# Fitting a Nanobody to a Glutaredoxin-like Protein

The starting design is a 126-residue nanobody with no reliable predicted position on its target, the uncharacterized glutaredoxin-like 8.6 kDa protein from the rubredoxin operon of Clostridium pasteurianum.

Target sequence: MIKIYSTPTCPWCKKTKEYLKSKNIDFVDVNVADDMKEREEMRSLSKQSGVPVINIDGNIIVGFNKAEIDKLIEK

Starting nanobody: QVQLVESGGGLVQAGGSLRLSCAASGRTSSLGAMGWYRQAPGKQRELVAAISDDGIINYGDFVKGRFTISRGNAKNTVYLQMNSLSVEDTAVYYCAASRFYYAGEFKYDVEAMDYWGQGTQVTVSS

The predicted pose of the binder on its target:
Amino acid sequence: MIKIYSTPTCPWCKKTKEYLKSKNIDFVDVNVADDMKEREEMRSLSKQSGVPVINIDGNIIVGFNKAEIDKLIEK
Amino acid sequence: QVQLVESGGGLVQAGGSLRLSCAASGRTSSLGAMGWYRQAPGKQRELVAAISDDGIINYGDFVKGRFTISRGNAKNTVYLQMNSLSVEDTAVYYCAASRFYYAGEFKYDVEAMDYWGQGTQVTVSS
């Protein structure tokens, strides 16, 4: 299961989602701007407040890191 | 929600110093970053300095070591120490804050800021 913590106005969040869509990968998109519980979950997992944060089967990626995403989705 | 109030602006001679203060009130525990932006007449608003909740600081290229951003003990106040001021530093200085910033590569784009103060005028005379 892939989960993306994002905000509607974040350009890198948009790029992350577009990248995963381009690879036909399903994900859950969580808008942390309006959901305090999900925001705190993101902060707990990543230890910081920046977006995007991507959880790929328990592996946490901070920011749009194409190389790290590729390693996890191909393996 | 969050209100930002700037203080410390004013008139100063070239070569002089000013210290700006910004106090946040309201739901400040949700803030991930605070910073300073400036806008001179006819120019676009530009980053001066910003600091994140994990302590990462970024300055605008024009600062060149002359300004220092710092955070108060309660993390809802930020300061900007401005030294070696020149006429080109004349602008309205705005405090800004956001709940989020761009992760990985530290960026404080104007578009990322959620809250803005009303601004404080800094005027540097020759």

All structures and outcomes here are computed predictions, with no binding measurements behind them. Numbering runs sequentially along each chain rather than following an antibody scheme. Each mutant is made from and compared with the template, the best design so far. All mutations lie in the nanobody's binding loops, CDR1 to CDR3.

## CDR3 and CDR2

Problem: What does Ala103Ile, in CDR3, do for the starting design?

Solution: The mutant ranks just as poorly, and the template stays. Neither version settles convincingly on the target, so there are no contacts to compare.

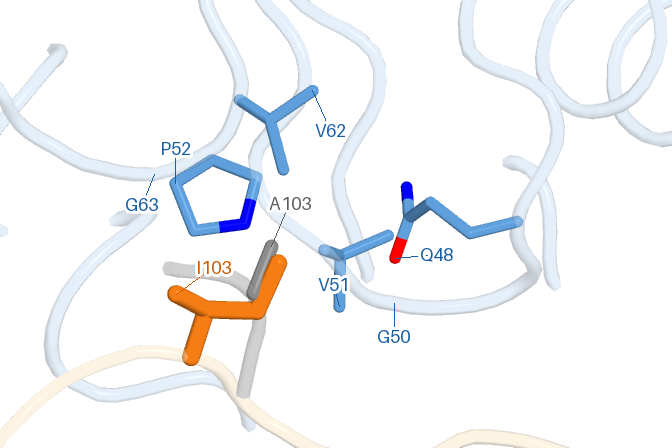
Ala103Ile, with the old side chain in gray, the new one in orange, and target residues including Gly50, Val51 and Val62 in blue. Each close-up shows one of several predicted models, with close polar atoms joined by dashes; some don't hold up in repeat predictions, and the text doesn't count them.

Problem: How does Asp54His, in CDR2, fare?

Solution: It ranks no better or worse and is dropped. Trading the negative charge for an imidazole ring leaves the nanobody's placement uncertain.

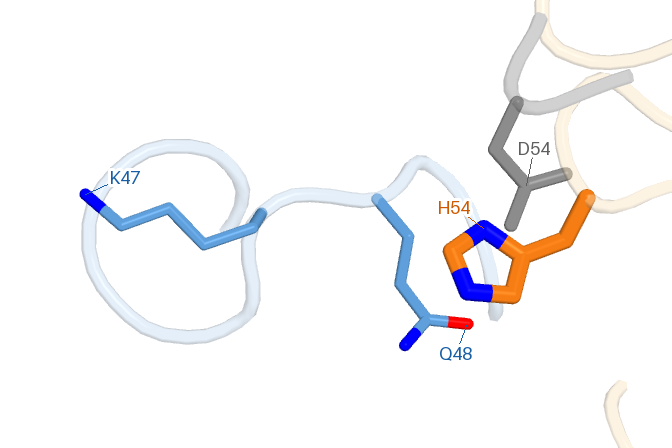
Asp54His with target Lys47 and Gln48.

Problem: What happens when Asp54Asn is combined with Tyr102Phe in CDR3?

Solution: The pair is predicted to be advantageous and enters the template. A defined interface appears: Phe102 rests against target Thr9, Cys10 and Pro11, while Asn54 grazes target Lys47 and Gln48. A ring without a hydroxyl may suit the largely nonpolar patch around the proline, but this mutant alone cannot assign the credit.

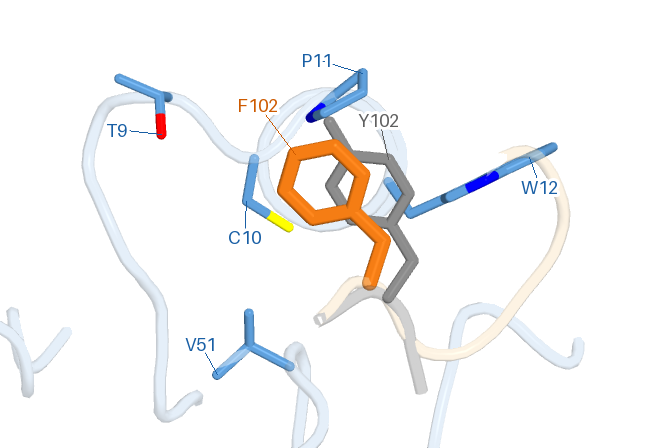
Tyr102Phe with target Thr9, Cys10, Pro11 and Trp12.

Problem: What follows from reverting only position 54, with Asn54Asp?

Solution: The mutant ranks worse, so Asn54 stays. Its light contact with target Lys47 and Gln48 gives way to an unresolved complex, showing that Phe102 alone is not enough. The neutral amide seems to matter, although such faint contacts do not explain why.

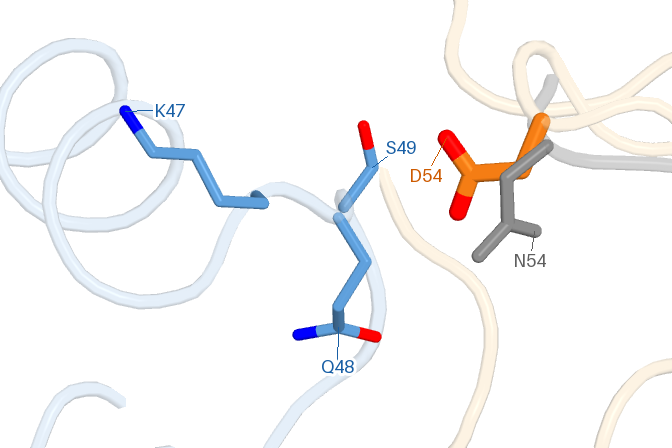
Asn54Asp with target Lys47, Gln48 and Ser49.

## CDR1 and the middle of CDR3

Problem: How does Ser30Glu, in CDR1, compare with the template?

Solution: It ranks slightly better and is kept. The position's backbone hydrogen bond shifts from target Arg39 to Arg43. A negative charge might suit these arginines, but no salt bridge is modelled.

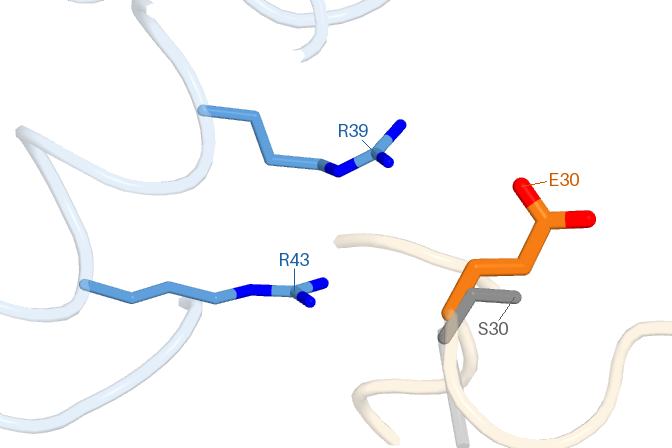
Ser30Glu with target Arg39 and Arg43.

Problem: What comes of the reversal Glu30Ser together with Tyr101Trp in CDR3?

Solution: A slight advantage is predicted, and both carry forward. Ser30 restores the backbone bond to target Arg39. Like tyrosine, Trp101 hydrogen-bonds to target Gln48 and lies against Ser49 and Gly50; it keeps the backbone pairing with target Val51 but loses that with Ser49.

Elsewhere, binder Asp53 engages target Gln48 and Ser49, and binder Ser29 takes over from Arg99 in bonding to target Arg43. Binder Ala103 and Glu105 lose contact with target Gly50 and Trp12, respectively. Only Trp101 distinguishes this mutant from the earlier Ser30 template, so the larger ring probably supplies the gain.

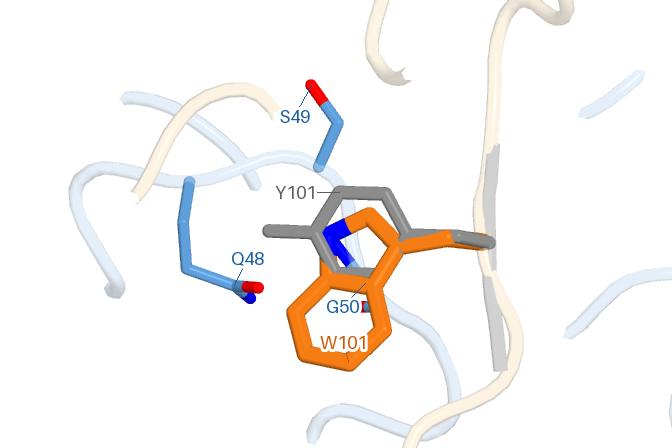
Tyr101Trp with target Gln48, Ser49 and Gly50.

Problem: What does Ala103Ile do in the present template?

Solution: This time it ranks slightly better and is adopted. Alanine offers only a backbone-to-backbone hydrogen bond with target Val51. Isoleucine keeps it and adds packing against target Gly50, Val51, Val62 and Gly63. The extra nonpolar bulk apparently helps once the loop has a defined place to sit.

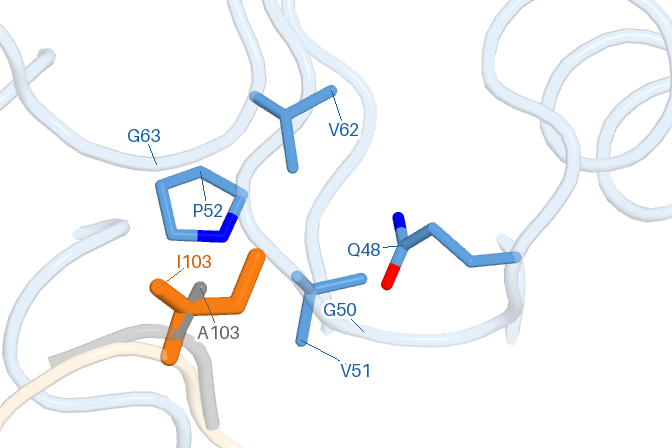
Ala103Ile with target Gly50, Val51, Val62 and Gly63.

Problem: What is the effect of shortening that side chain with Ile103Val?

Solution: Valine is predicted to be slightly advantageous and joins the template. The packing partners and backbone bond are unchanged, so they do not explain the gain. Perhaps the smaller branched side chain fits this surface more easily.

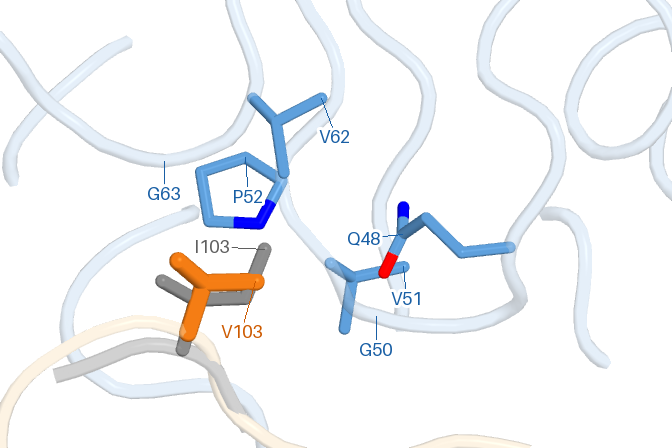
Ile103Val with target Gly50, Val51, Val62 and Gly63.

## Polar positions in CDR1 and CDR3

Problem: How do Ser29Glu in CDR1 and Arg99Ile in CDR3 fare together?

Solution: They are predicted to be tolerated, ranking about level with the template, and are not kept. Glu29 retains serine's backbone bond to target Arg43. Position 99 exchanges a hydrogen bond to the backbone of target Ala33 for packing on target Arg39 and a backbone bond to Arg43. Binder Ser30 and Trp101 also gain hydrogen bonds, yet the new contacts bring no net benefit.

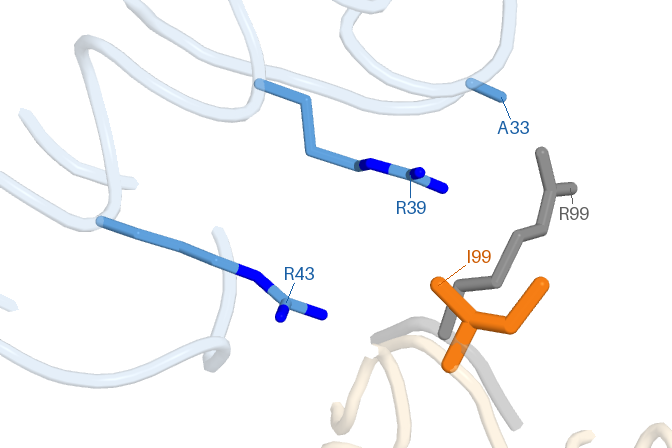
Arg99Ile with target Ala33, Arg39 and Arg43.

Problem: What does Asp109Tyr, farther along CDR3, do?

Solution: It is predicted to be damaging, and Asp109 remains. Neither residue makes lasting contact with the target, and binder Arg99, Trp101 and Glu105 even gain contacts. The interface does not explain the loss; aspartate may support the loop's own shape.

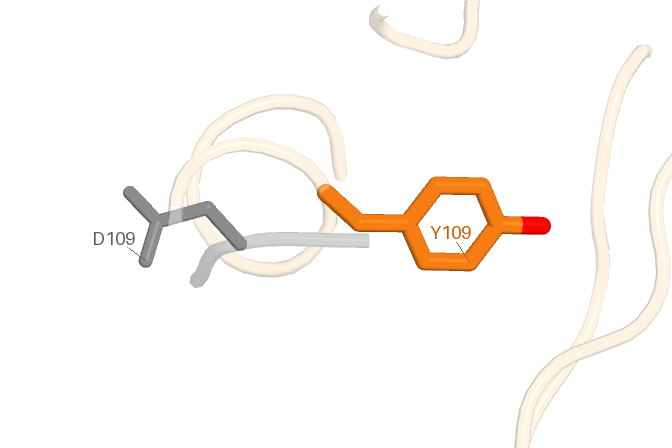
Asp109Tyr, with no target residue near enough to be drawn.

## The aromatic residues of CDR3

Problem: What happens when Phe100Asn replaces a ring with a small amide?

Solution: The mutant ranks about the same, so the template keeps Phe100. The ring touches target Thr7, Val32, Ala33, Arg39 and Met42. Asparagine retains only Thr7 of these but hydrogen-bonds to the backbone of target Ser49. Meanwhile, binder Asp53 gains a salt bridge with target Arg43, and binder Arg99 leans on target Met36 and Arg39. These additions may offset the lost packing.

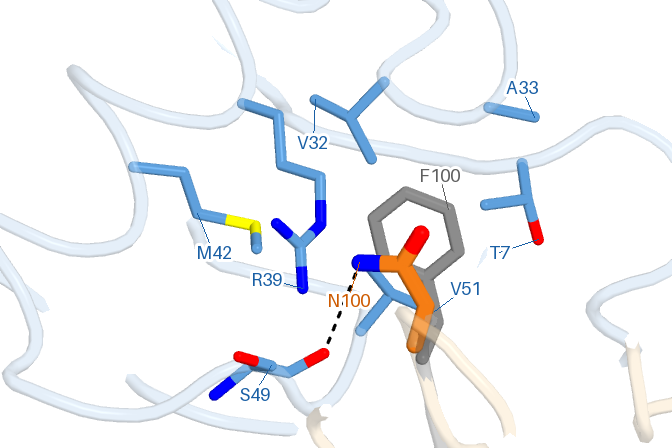
Phe100Asn with target Thr7, Val32, Ala33, Arg39, Met42 and Ser49.

Problem: How does the reversal Trp101Tyr rank?

Solution: It ranks far worse, and Trp101 stays. Both residues lie against target Ser49 and Gly50 and pair with the Val51 backbone, and tyrosine even adds a hydrogen bond to target Gln48. However, binder Asp53 loses its packing on target Ser49. The broader indole may cover this loop better and help position CDR2, although the contact changes are small for so large a drop.

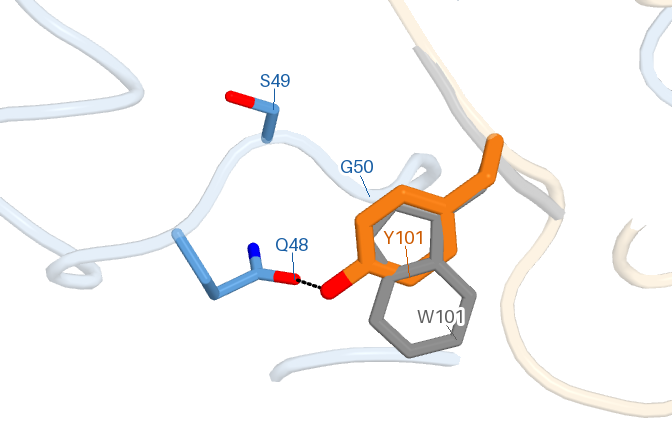
Trp101Tyr with target Gln48, Ser49 and Gly50.

## The rim and center of the interface

Problem: What results from Leu31Ile, in CDR1?

Solution: The mutant ranks better and becomes the template. Leucine only brushes target Arg39 and Arg43, and isoleucine only Arg43, so direct contacts offer no explanation. Branching nearer the backbone might steady CDR1.

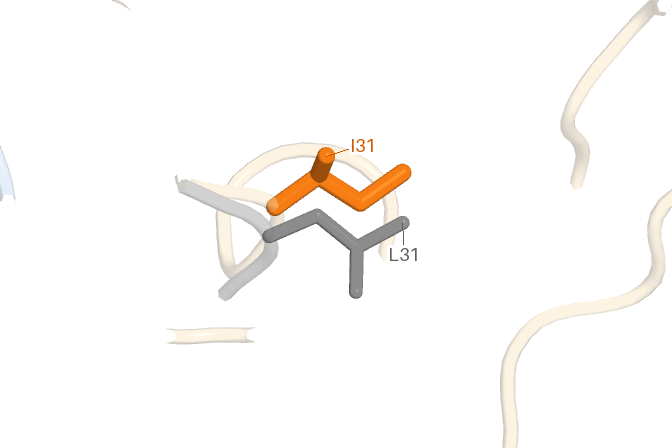
Leu31Ile, with no target residue close enough to appear.

Problem: What happens when Asn54Asp and Val103Ala restore the starting residues together?

Solution: The pair is predicted to be severely damaging and is discarded. Position 54 touches target Gln48 either way. Ala103 keeps the backbone bond to target Val51 and contact with Val62, but loses packing on target Gly50, Val51 and Gly63. New contacts from binder Arg99, Phe100 and Trp101 do not compensate. Earlier single mutants suggest that both reversals contribute, in unknown shares.

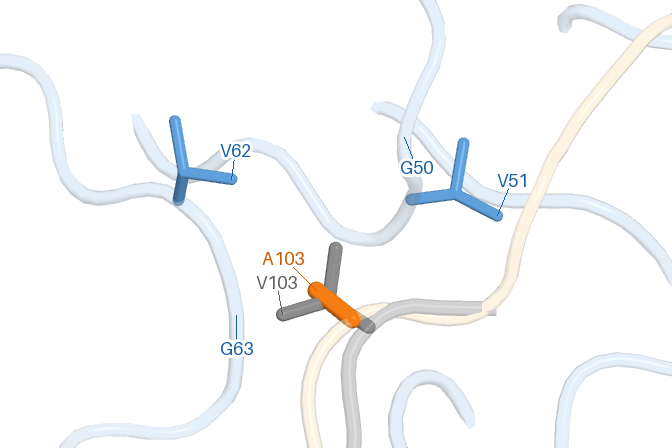
Val103Ala with target Gly50, Val51, Val62 and Gly63.

## The whole interface

The best design is the template established by Leu31Ile, which also carries Asp54Asn, Tyr101Trp, Tyr102Phe and Ala103Val. It ranks far better than the start, and its interface is predicted with moderate confidence.

Final nanobody: QVQLVESGGGLVQAGGSLRLSCAASGRTSSIGAMGWYRQAPGKQRELVAAISDNGIINYGDFVKGRFTISRGNAKNTVYLQMNSLSVEDTAVYYCAASRFWFVGEFKYDVEAMDYWGQGTQVTVSS

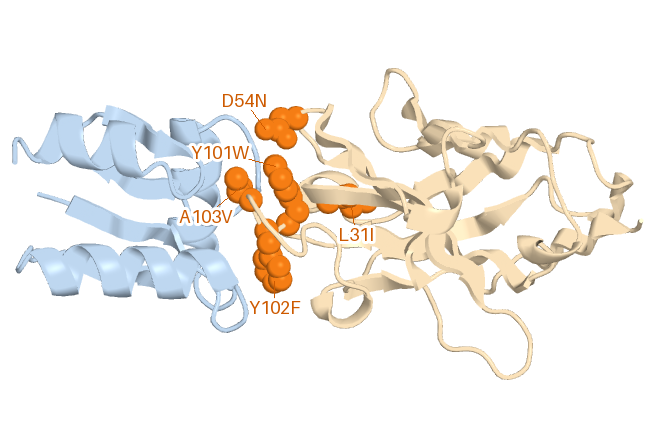
The final complex, with the target in pale blue, the nanobody in pale orange, and side chains that differ from the start as orange spheres.

The predictions favor an interface carried by binder positions 100 to 103, with the backbones of 101 and 103 hydrogen-bonded to target Val51. Position 101 prefers tryptophan against target Ser49 and Gly50. Position 103 prefers a branched nonpolar side chain beside target Val51 and Val62, with valine slightly ahead of isoleucine. Phe102 covers target Thr9 to Pro11, though its own benefit is never isolated. Phe100 packs broadly, but asparagine is tolerated there.

Around this core, binder Asp53 hydrogen-bonds to target Ser49, and the predictions favor neutral Asn54 beside target Gln48 and isoleucine at binder position 31. The binder residues they argue against are aspartate at 54, tyrosine at 101 or 109, and alanine at 103.